User: The target is the DUF5666 domain-containing protein from Hyalangium minutum: MGPGSVVRQSAPNTEVFQGTLRALEGDRMRMVDANGYVYEFGVGQQTRIMGPEGESVSPQSLREGMPVRIVTQPGGTENEVVTLQAFNPVSASSQ

The starting antibody Fv, numbered sequentially along each chain (H: heavy, L: light; target residues unprefixed), is: VH: QVQLQETGGGLVQPGGSMKISCVTSGFDFSYYFSSWVRQSPGKGLEWVAEILNDFYDYTTYYAPSVKGRFTVSRDDSQNMVYLQMNNLRAEDTGIYYCAQEDPAYFELIYWGQGTTVTVSS VL: DIVLTQTPLTLPVSPGQRATISCRASQSLDSRGRSGLNWYQQKPGQPPKLLVHAASNLASGVPARFSGSGSGTDFTLTIHPVEPEDFATYYCQQRGPDTHTFGGGTKLEIK

Backbone model:
């Protein structure tokens, strides 16, 4: 299993994923792991969104291409994101 | 502007060693995965090696034909990727391209012009 | 190992016609509703250029006369109509968990 798959650190009913943020549309997010597998997760107002040092950041600061590590737990038809940690911004088309 | 320049190719005897390099500029190199892809007459394109970015702990992957002989590495502070090639064989002869892969879309979007490695007595 | 087999090896075609290039994988390339198959164009003396990613998504700046399709083990690149600048060699490529492979190439030739 490659480094972009489920990371082994789980409390009961949680899973950890890592990858590159593909989309964040309202209450849904897509992430692609290092092996090209696309995941869809639920994102709600209770989701804690953090920067690289664990500091709170605005959902509006999230951009496609950011590396992310997320903790999920079971939800309705899909896992729900409990925490989302976003890392350095994607390389800009200019700089 | 995006630029990639491979250097270090040349003539080497079978069993020899060679290190080739790719210097990049004009984009955020540290974001991309880096691959070496070679091309020989009659065999077309062949992926050789890949090194992921810092987020994935610089994990490396190799084609079966080079595993154990080749080592890929990168230096994000210098915007460089390297390929150390040991125990070279005639079938390693070809043009070696440095190619950058976007982790969000898995496409090799930026390519250098290549450096030629010739393994011959 | 995933083997990609391209057919034909050489495809003669006249400008204005349709060209169809096939790529067959030795095992399914599908994962979570997406196919991990890319297409590249290469002209003599140049590095390859990305045309299609994830089987059917055109890369930025690629003309609409190019299209990719397929899933599972069978994939197709179609060029219609073929223009003079399209005579080149085309490669399919799969991006797997720990290896990448290219097809053997299809040379699109005038006539």
């Amino acid at each position: 299993m490659g480094p972009g798959s489920v990371v082994r650190q789980s409390a009961p009913n949680t899973e950890v994923f890592q990858g590159t943020l593909r989309a964040l549309e309202g209450d849904r997010m897509r992430m692609v792991d290092a092996n090209g597998y696309v995941y869809e997760f639920g994102v709600g107002q209770q989701t804690r969104i953090m920067g690289p040092e664990g500091e709170s950041v605005s959902p509006q600061s999230l951009r496609e291409g950011m590396p992310v590590r997320i903790v999920t737990q079971p939800g309705g038809t899909e896992n729900e994101v409990v925490t989302l940690q976003a890392f350095n911004p994607v390389s800009a088309s200019s700089q | 502007q995006v630029q990639l320049q491979e250097t270090g190719g040349g003539l080497v005897q079978p069993g020899g060693s060679m290190k080739i390099s790719c210097v990049t500029s004009g984009f955020d190199f540290s974001y991309y995965f880096s691959s070496w892809v070679r091309q020989s007459p009659g065999k077309g394109l062949e992926w050789v090696a890949e090194i992921l970015n810092d987020f994935y702990d610089y994990t490396t992957y190799y084609a079966p034909s080079v595993k154990g002989r080749f080592t890929v590495s990168r230096d994000d502070s210098q915007n460089m990727v390297y390929l150390q090639m040991n125990n070279l064989r005639a079938e390693d002869t070809g043009i070696y391209y440095c190619a950058q892969e976007d982790p969000a879309y898995f496409e090799l979007i930026y390519w250098g012009q290549g450096t030629t490695v010739t393994v011959s007595s | 190992d995933i083997v990609l087999t391209q057919t034909p090896l050489t495809l003669p075609v006249s400008p204005g016609q349709r060209a169809t290039i096939s790529c067959r994988a030795s095992q399914s390339l599908d994962s979570r509703g997406r196919s991990g198959l890319n297409w590249y164009q290469q002209k003599p003396g140049q590095p390859p250029k990305l045309l299609v990613h994830a089987a059917s998504n055109l890369a930025s700046g690629v003309p609409a006369r190019f299209s990719g399709s397929g899933s599972g083990t069978d994939f197709t690149l179609t060029i219609h109509p073929v223009e003079p600048e399209d005579f080149a060699t085309y490669y399919c490529q799969q991006r797997g968990p720990d290896t990448h492979t290219f097809g053997g190439g299809t040379k699109l030739e005038i006539k």

Reply: All structures and outcomes here are computed predictions, untested by experiment.

User: In CDR-H3, H:Phe106 lies against Val32, Ala34, Asn35 and Gly36. Is H:p.Phe106Trp predicted to bind better or worse than the starting sequence?

Reply: Worse. The model finds no reliable placement for the variant, perhaps because the larger ring crowds this turn of the target.

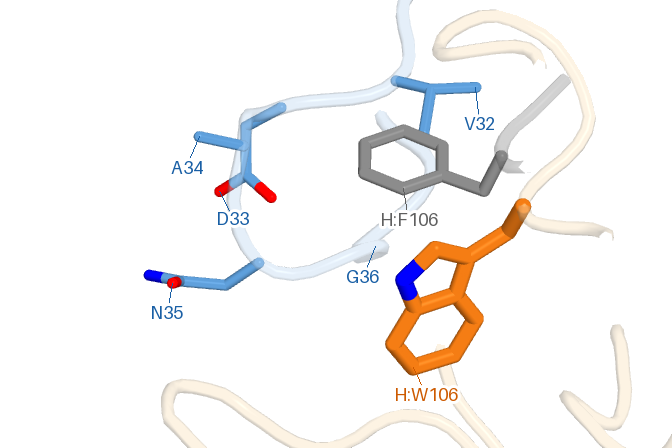
H:p.Phe106Trp beside Val32 through Gly36, with the old side chain gray, the new one orange and the target blue. In every panel, a dashed line is a polar contact in that particular model; only those that persist from model to model count as bonds in the text.

User: H:Phe55 in CDR-H2 contacts Gln18, Gly19, Pro67, Val68, Arg69 and Phe87, with a backbone hydrogen bond to Arg69. L:Ser31 in CDR-L1 touches Tyr37. Would H:p.Phe55Leu + L:p.Ser31Arg improve our hit?

Reply: No, it is a predicted setback, with uncertain docking. Leucine may cover that broad patch less well, though either change could be responsible.

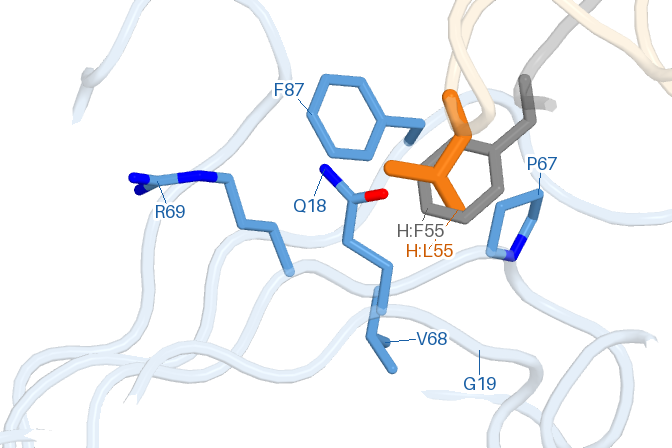
H:p.Phe55Leu near Gln18, Pro67, Arg69 and Phe87.

User: L:Arg32 rests on Tyr39, and L:Arg95 in CDR-L3 hydrogen-bonds to the Ala34 backbone. Is L:p.Arg32Phe + L:p.Arg95His favourable?

Reply: No, it is computed to be unfavourable, and no clear binding mode emerges. One possibility is that histidine is too short to reach Ala34.

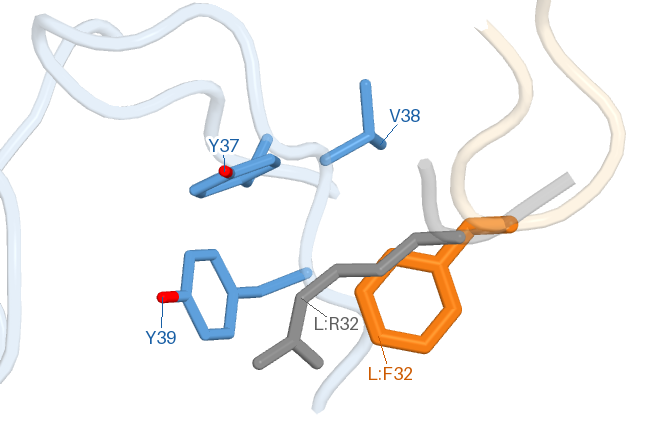
L:p.Arg32Phe, overlaid on the parent's pose, near Tyr37 and Tyr39.

User: H:Tyr31 in CDR-H1 touches Gly65 and Val90, while H:Tyr56 touches Gln18 and Ala34. Does H:p.Tyr31Phe + H:p.Tyr56Ser leave affinity intact?

Reply: No, predicted affinity drops, and the complex is poorly defined. Serine would give up most of the ring's contact surface, but this round cannot separate the changes.

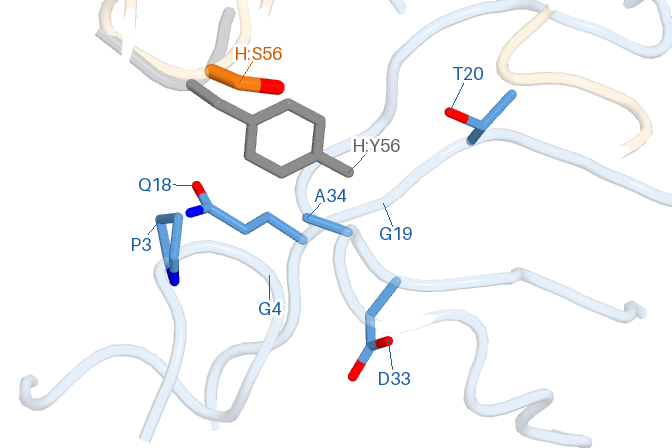
H:p.Tyr56Ser, overlaid on the parent's pose, near Gln18 and Ala34.

User: Does H:p.Tyr56Arg + L:p.Arg32Leu, replacing the ring on Gln18 and Ala34 and the arginine on Tyr39, bind more tightly?

Reply: No, modelled binding is weaker, with no trustworthy arrangement. Both original side chains may matter, although neither is tested alone.

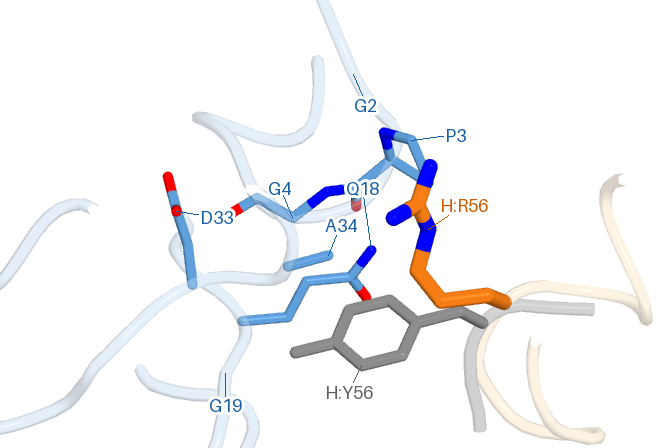
H:p.Tyr56Arg, overlaid on the parent's pose, near Gln18 and Ala34.

User: Would H:p.Phe55Pro, replacing the residue that spans Pro67 to Arg69 and Phe87, bind better or worse?

Reply: Worse, by prediction, and its placement is unresolved. Proline removes the aromatic ring and constrains the backbone, plausibly disturbing both the packing and the Arg69 hydrogen bond.

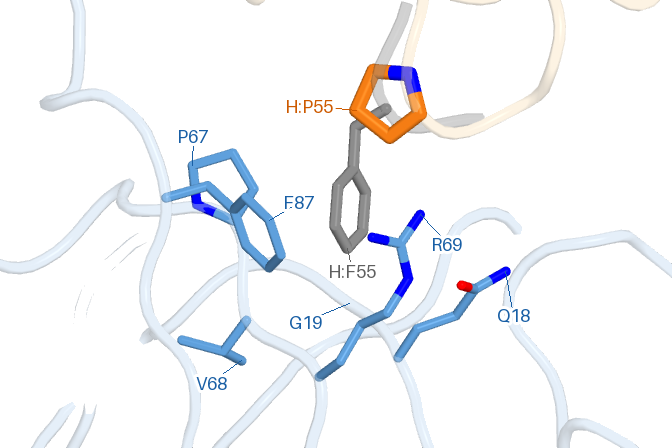
H:p.Phe55Pro, overlaid on the parent's pose, near Pro67, Arg69 and Phe87.

User: Would H:p.Phe55Tyr + H:p.Thr59Phe be an improvement? It alters that same ring, plus a CDR-H2 threonine with no lasting target contact.

Reply: No, a predicted setback, without dependable docking. The hydroxyl may fit poorly in this largely nonpolar patch, or the added bulk at H:59 may interfere.

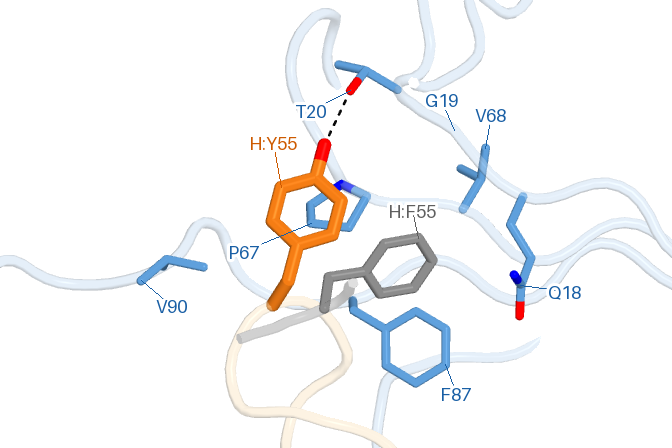
H:p.Phe55Tyr near Gln18, Pro67, Val68 and Phe87.

User: Is H:p.Tyr31Gln favourable, replacing the ring against Gly65 and Val90?

Reply: Yes, the prediction is favourable, and this becomes the parent sequence. Glutamine leaves Gly65 and lies against Pro89 and Val90. A flexible side chain may settle more easily along that loop in this design.

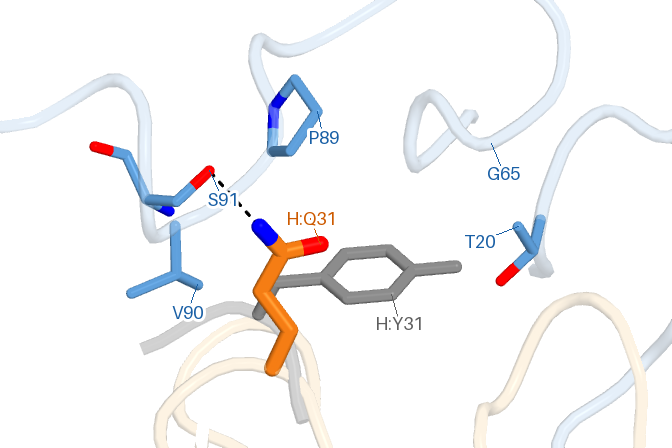
H:p.Tyr31Gln near Gly65, Pro89 and Val90.

User: H:Glu107 in CDR-H3 forms a salt bridge with Arg22. Does H:p.Glu107Trp preserve affinity?

Reply: No, computed affinity falls, and the binding mode becomes uncertain. Trading the complementary charge for a bulky ring is the likely cost.

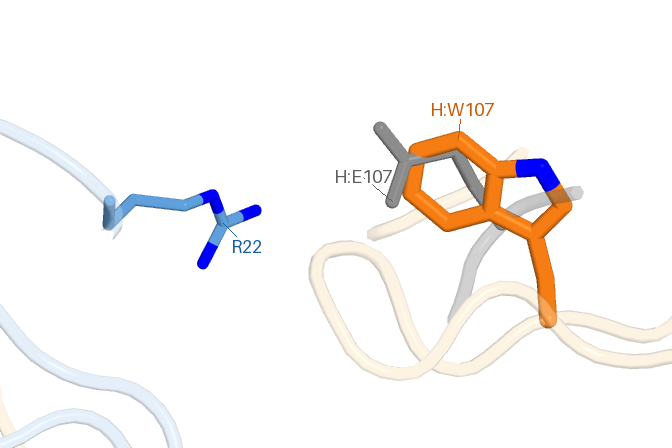
H:p.Glu107Trp near Arg22.

User: Its neighbour H:Leu108 has no persistent target contact. Does H:p.Leu108Asp bind more tightly than the parent sequence?

Reply: Yes, it is predicted to, and it carries forward. The aspartate also stays off the target, so the effect is probably indirect. L:Arg32 gains Phe17 and Tyr37, and the L:Gly33 backbone bonds to Asn35, while contacts from H:Asp28, L:Ser31 and L:Arg34 are lost.

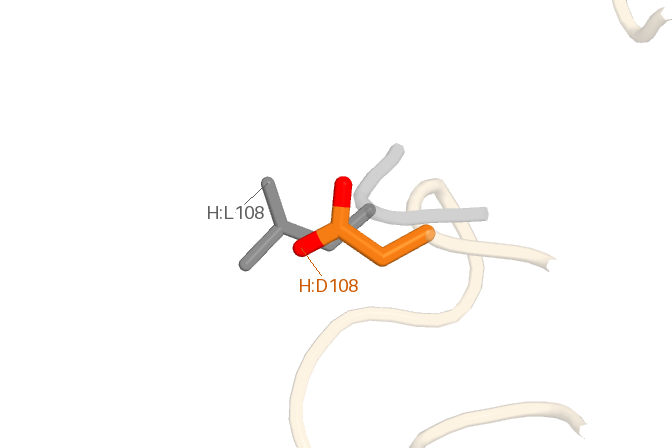
H:p.Leu108Asp, with no target residue close enough to draw.

User: H:Phe33 in CDR-H1 rests on Ala34, and L:Gly33 makes that bond to Asn35. Is H:p.Phe33Ile + L:p.Gly33Ser better or worse?

Reply: Worse in the model. Isoleucine only grazes Ala34, while serine touches Val38 and bonds to its backbone. L:Arg32 loses a salt bridge to Glu15, and L:Ser35 switches its backbone partner from Asn35 to Gly36. The new bonds apparently fail to offset the losses.

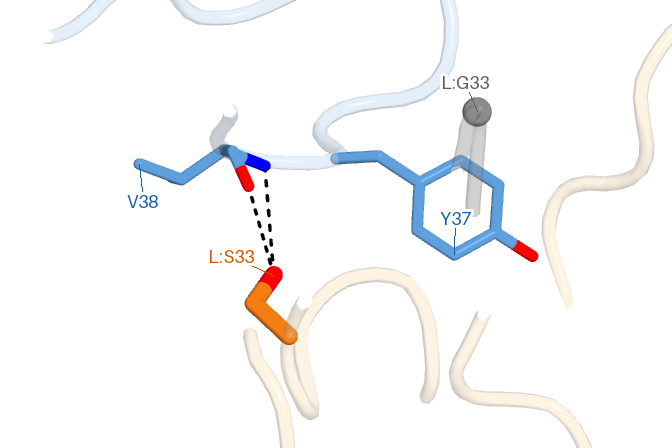
L:p.Gly33Ser near Tyr37 and Val38, with the old binder overlaid on the new pose.

User: Would H:p.Phe33Gln + L:p.Gly36Val improve things? It replaces the ring on Ala34 and a CDR-L1 glycine with no regular contact.

Reply: Yes, a predicted improvement, and both changes join the parent sequence. Glutamine hydrogen-bonds to the Ala34 backbone, which neither phenylalanine's nor isoleucine's side chain can do, and valine meets Tyr37. Either could help. The binder repositions, bringing CDR-H2 onto Gly19 and Ala34 while H:Tyr105 leaves Arg22.

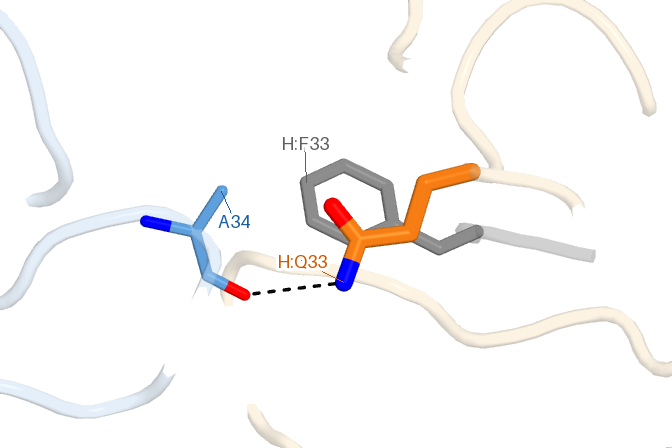
H:p.Phe33Gln beside Ala34.

User: H:Phe55 still covers its patch and bonds to Arg69, and L:Val36 touches Tyr37. Is H:p.Phe55Ser + L:p.Val36Thr favourable?

Reply: No, it is predicted to be strongly unfavourable, with no convincing complex. Both changes make nonpolar contacts polar, and losing the ring fits the earlier H:55 results.

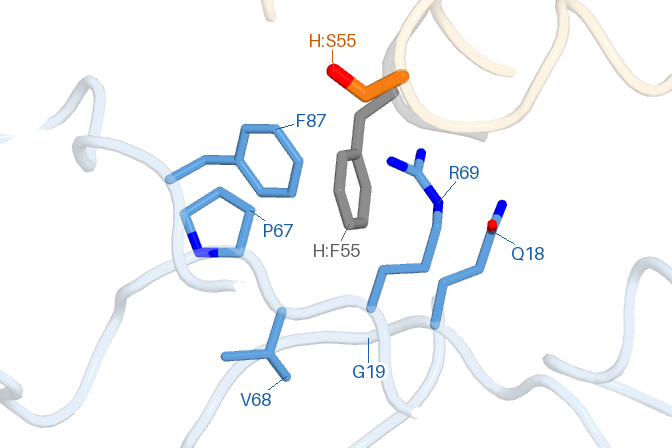
H:p.Phe55Ser, overlaid on the parent's pose, near Pro67, Arg69 and Phe87.

User: H:Asp102 in CDR-H3 has no stable contact, and H:Phe106 covers Val32 and Ala34 through Gly36. Does H:p.Asp102Asn + H:p.Phe106Pro leave affinity unchanged?

Reply: No, predicted affinity increases, and both are kept. Asparagine just brushes Val90 and Ser91, and proline skims Val32 and Gly36. The binder resettles, with H:Ala104 gaining Thr20 and Val90 and H:Tyr105 regaining Arg22, while those recent CDR-H2 contacts disappear. Less bulk at H:106 may let the loop reseat, consistent with the tryptophan result, but the asparagine could also contribute.

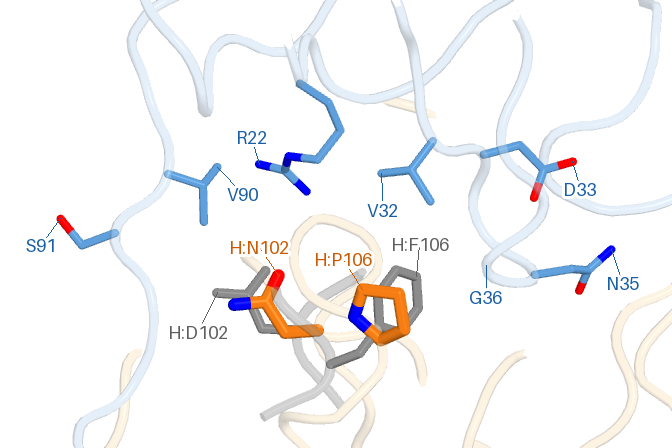
H:p.Asp102Asn + H:p.Phe106Pro near Val32, Gly36, Val90 and Ser91.

User: H:Gln31 now only grazes Val90. Does the reversion H:p.Gln31Tyr bind more tightly?

Reply: No, modelled binding is essentially unchanged, so glutamine stays. Tyrosine contacts Gly65 and Pro89 and bonds to the Gly65 backbone. As the binder moves, it gains polar links to Glu64 and Arg22 but loses CDR-H3 contacts with Ala34 and Val90. Glutamine's earlier advantage seems to depend on context.

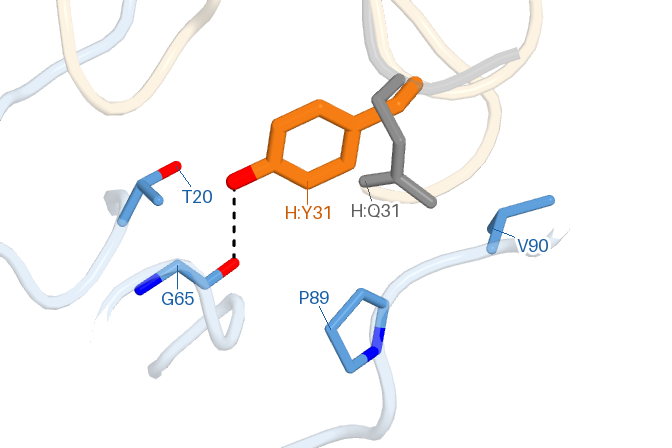
H:p.Gln31Tyr near Gly65, Pro89 and Val90, with the old binder overlaid on the new pose.

User: H:Ala104 touches Thr20 and Val90, and its backbone bonds to Arg22. Is H:p.Ala104Arg better or worse?

Reply: It is computed to be worse. Arginine keeps Thr20 and the Arg22 bond, reaches Pro89 and bonds to the Gly65 backbone. However, the binder shifts, and H:Tyr105 loses Arg22 and Val90. The long side chain probably displaces this neighbour.

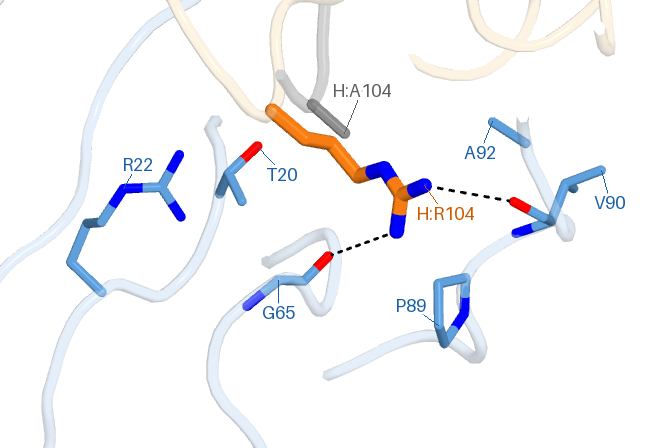
H:p.Ala104Arg near Thr20, Arg22, Gly65 and Pro89.

User: With H:Gln31 skimming Val90 and H:Glu101 in CDR-H3 making no consistent contact, would H:p.Gln31Tyr + H:p.Glu101Arg be an improvement?

Reply: No, the predicted move is lateral, and the parent sequence stands. Tyrosine again meets Gly65 and Pro89 as the binder shifts. Arginine bonds to the Ala34 backbone, but H:Gln33 loses its own bond there, suggesting a simple exchange.

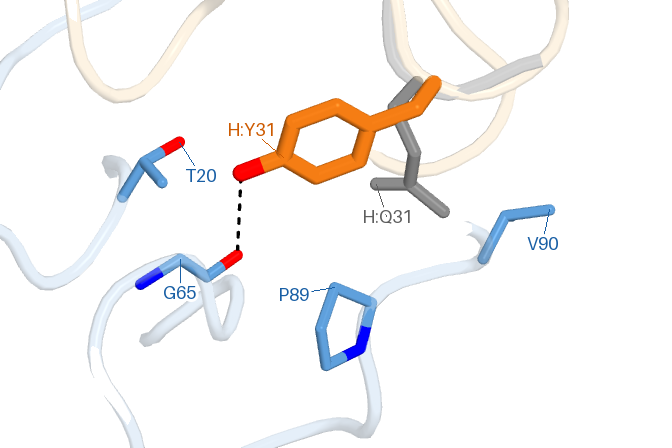
H:p.Gln31Tyr near Gly65, Pro89 and Val90, with the old binder overlaid on the new pose.

User: H:Leu52 in CDR-H2 currently has no lasting contact. Is H:p.Leu52Ile favourable?

Reply: No, it is predicted to be unfavourable. Isoleucine lightly touches Ala34, while H:Tyr105 loses Val90 and Ser91. The local contacts do not explain that loss.

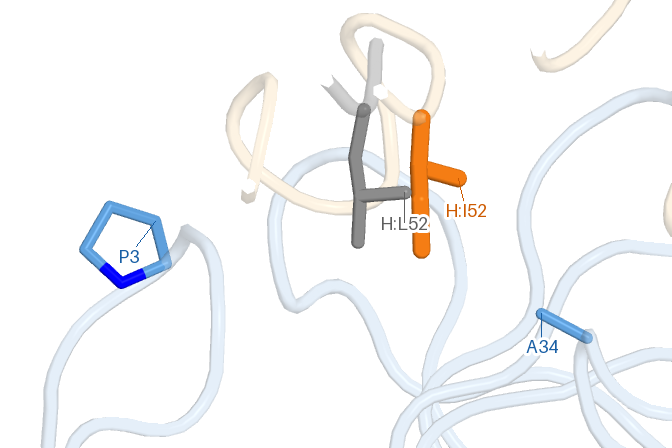
H:p.Leu52Ile near Pro3 and Ala34.

User: Which design is best overall?

Reply: It is H:p.Tyr31Gln + H:p.Phe33Gln + H:p.Asp102Asn + H:p.Phe106Pro + H:p.Leu108Asp + L:p.Gly36Val, predicted to bind far better than the start, with a confidently modelled interface.

Its sequence is: VH: QVQLQETGGGLVQPGGSMKISCVTSGFDFSQYQSSWVRQSPGKGLEWVAEILNDFYDYTTYYAPSVKGRFTVSRDDSQNMVYLQMNNLRAEDTGIYYCAQENPAYPEDIYWGQGTTVTVSS VL: DIVLTQTPLTLPVSPGQRATISCRASQSLDSRGRSVLNWYQQKPGQPPKLLVHAASNLASGVPARFSGSGSGTDFTLTIHPVEPEDFATYYCQQRGPDTHTFGGGTKLEIK

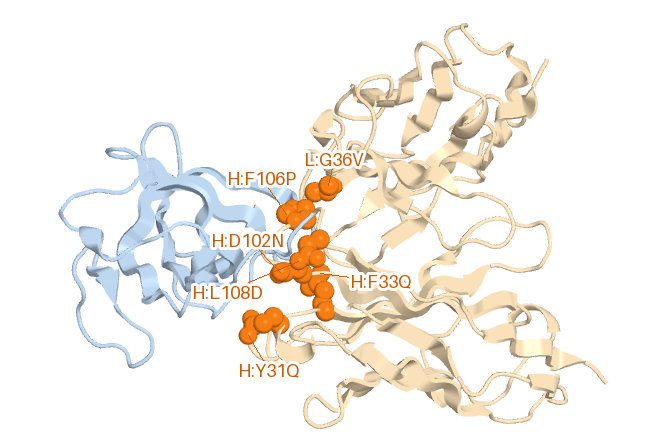
The final complex, with the target pale blue, the binder pale orange and the changed side chains as orange spheres.

User: What does this target want from a binder?

Reply: The predictions favour phenylalanine at H:55, against Pro67 to Arg69 and Phe87, with H:Tyr56 beside it on Gln18 and Ala34. In CDR-H3 they favour a small H:Ala104 bonding to Arg22 through its backbone, and an aromatic H:Tyr105 along Val90 to Ala92. The Ala34–Asn35 turn takes hydrogen bonds from the polar H:Gln33 and L:Arg95 and the L:Gly96 backbone, while nonpolar L:Val36 and the long L:Arg34 side chain cover Tyr37.

They disfavour replacing H:Phe55, adding bulk at H:104, H:106 or H:107, and isoleucine at H:52. New contacts are not enough when they displace existing ones, and positions without direct contact, such as H:108, can still matter.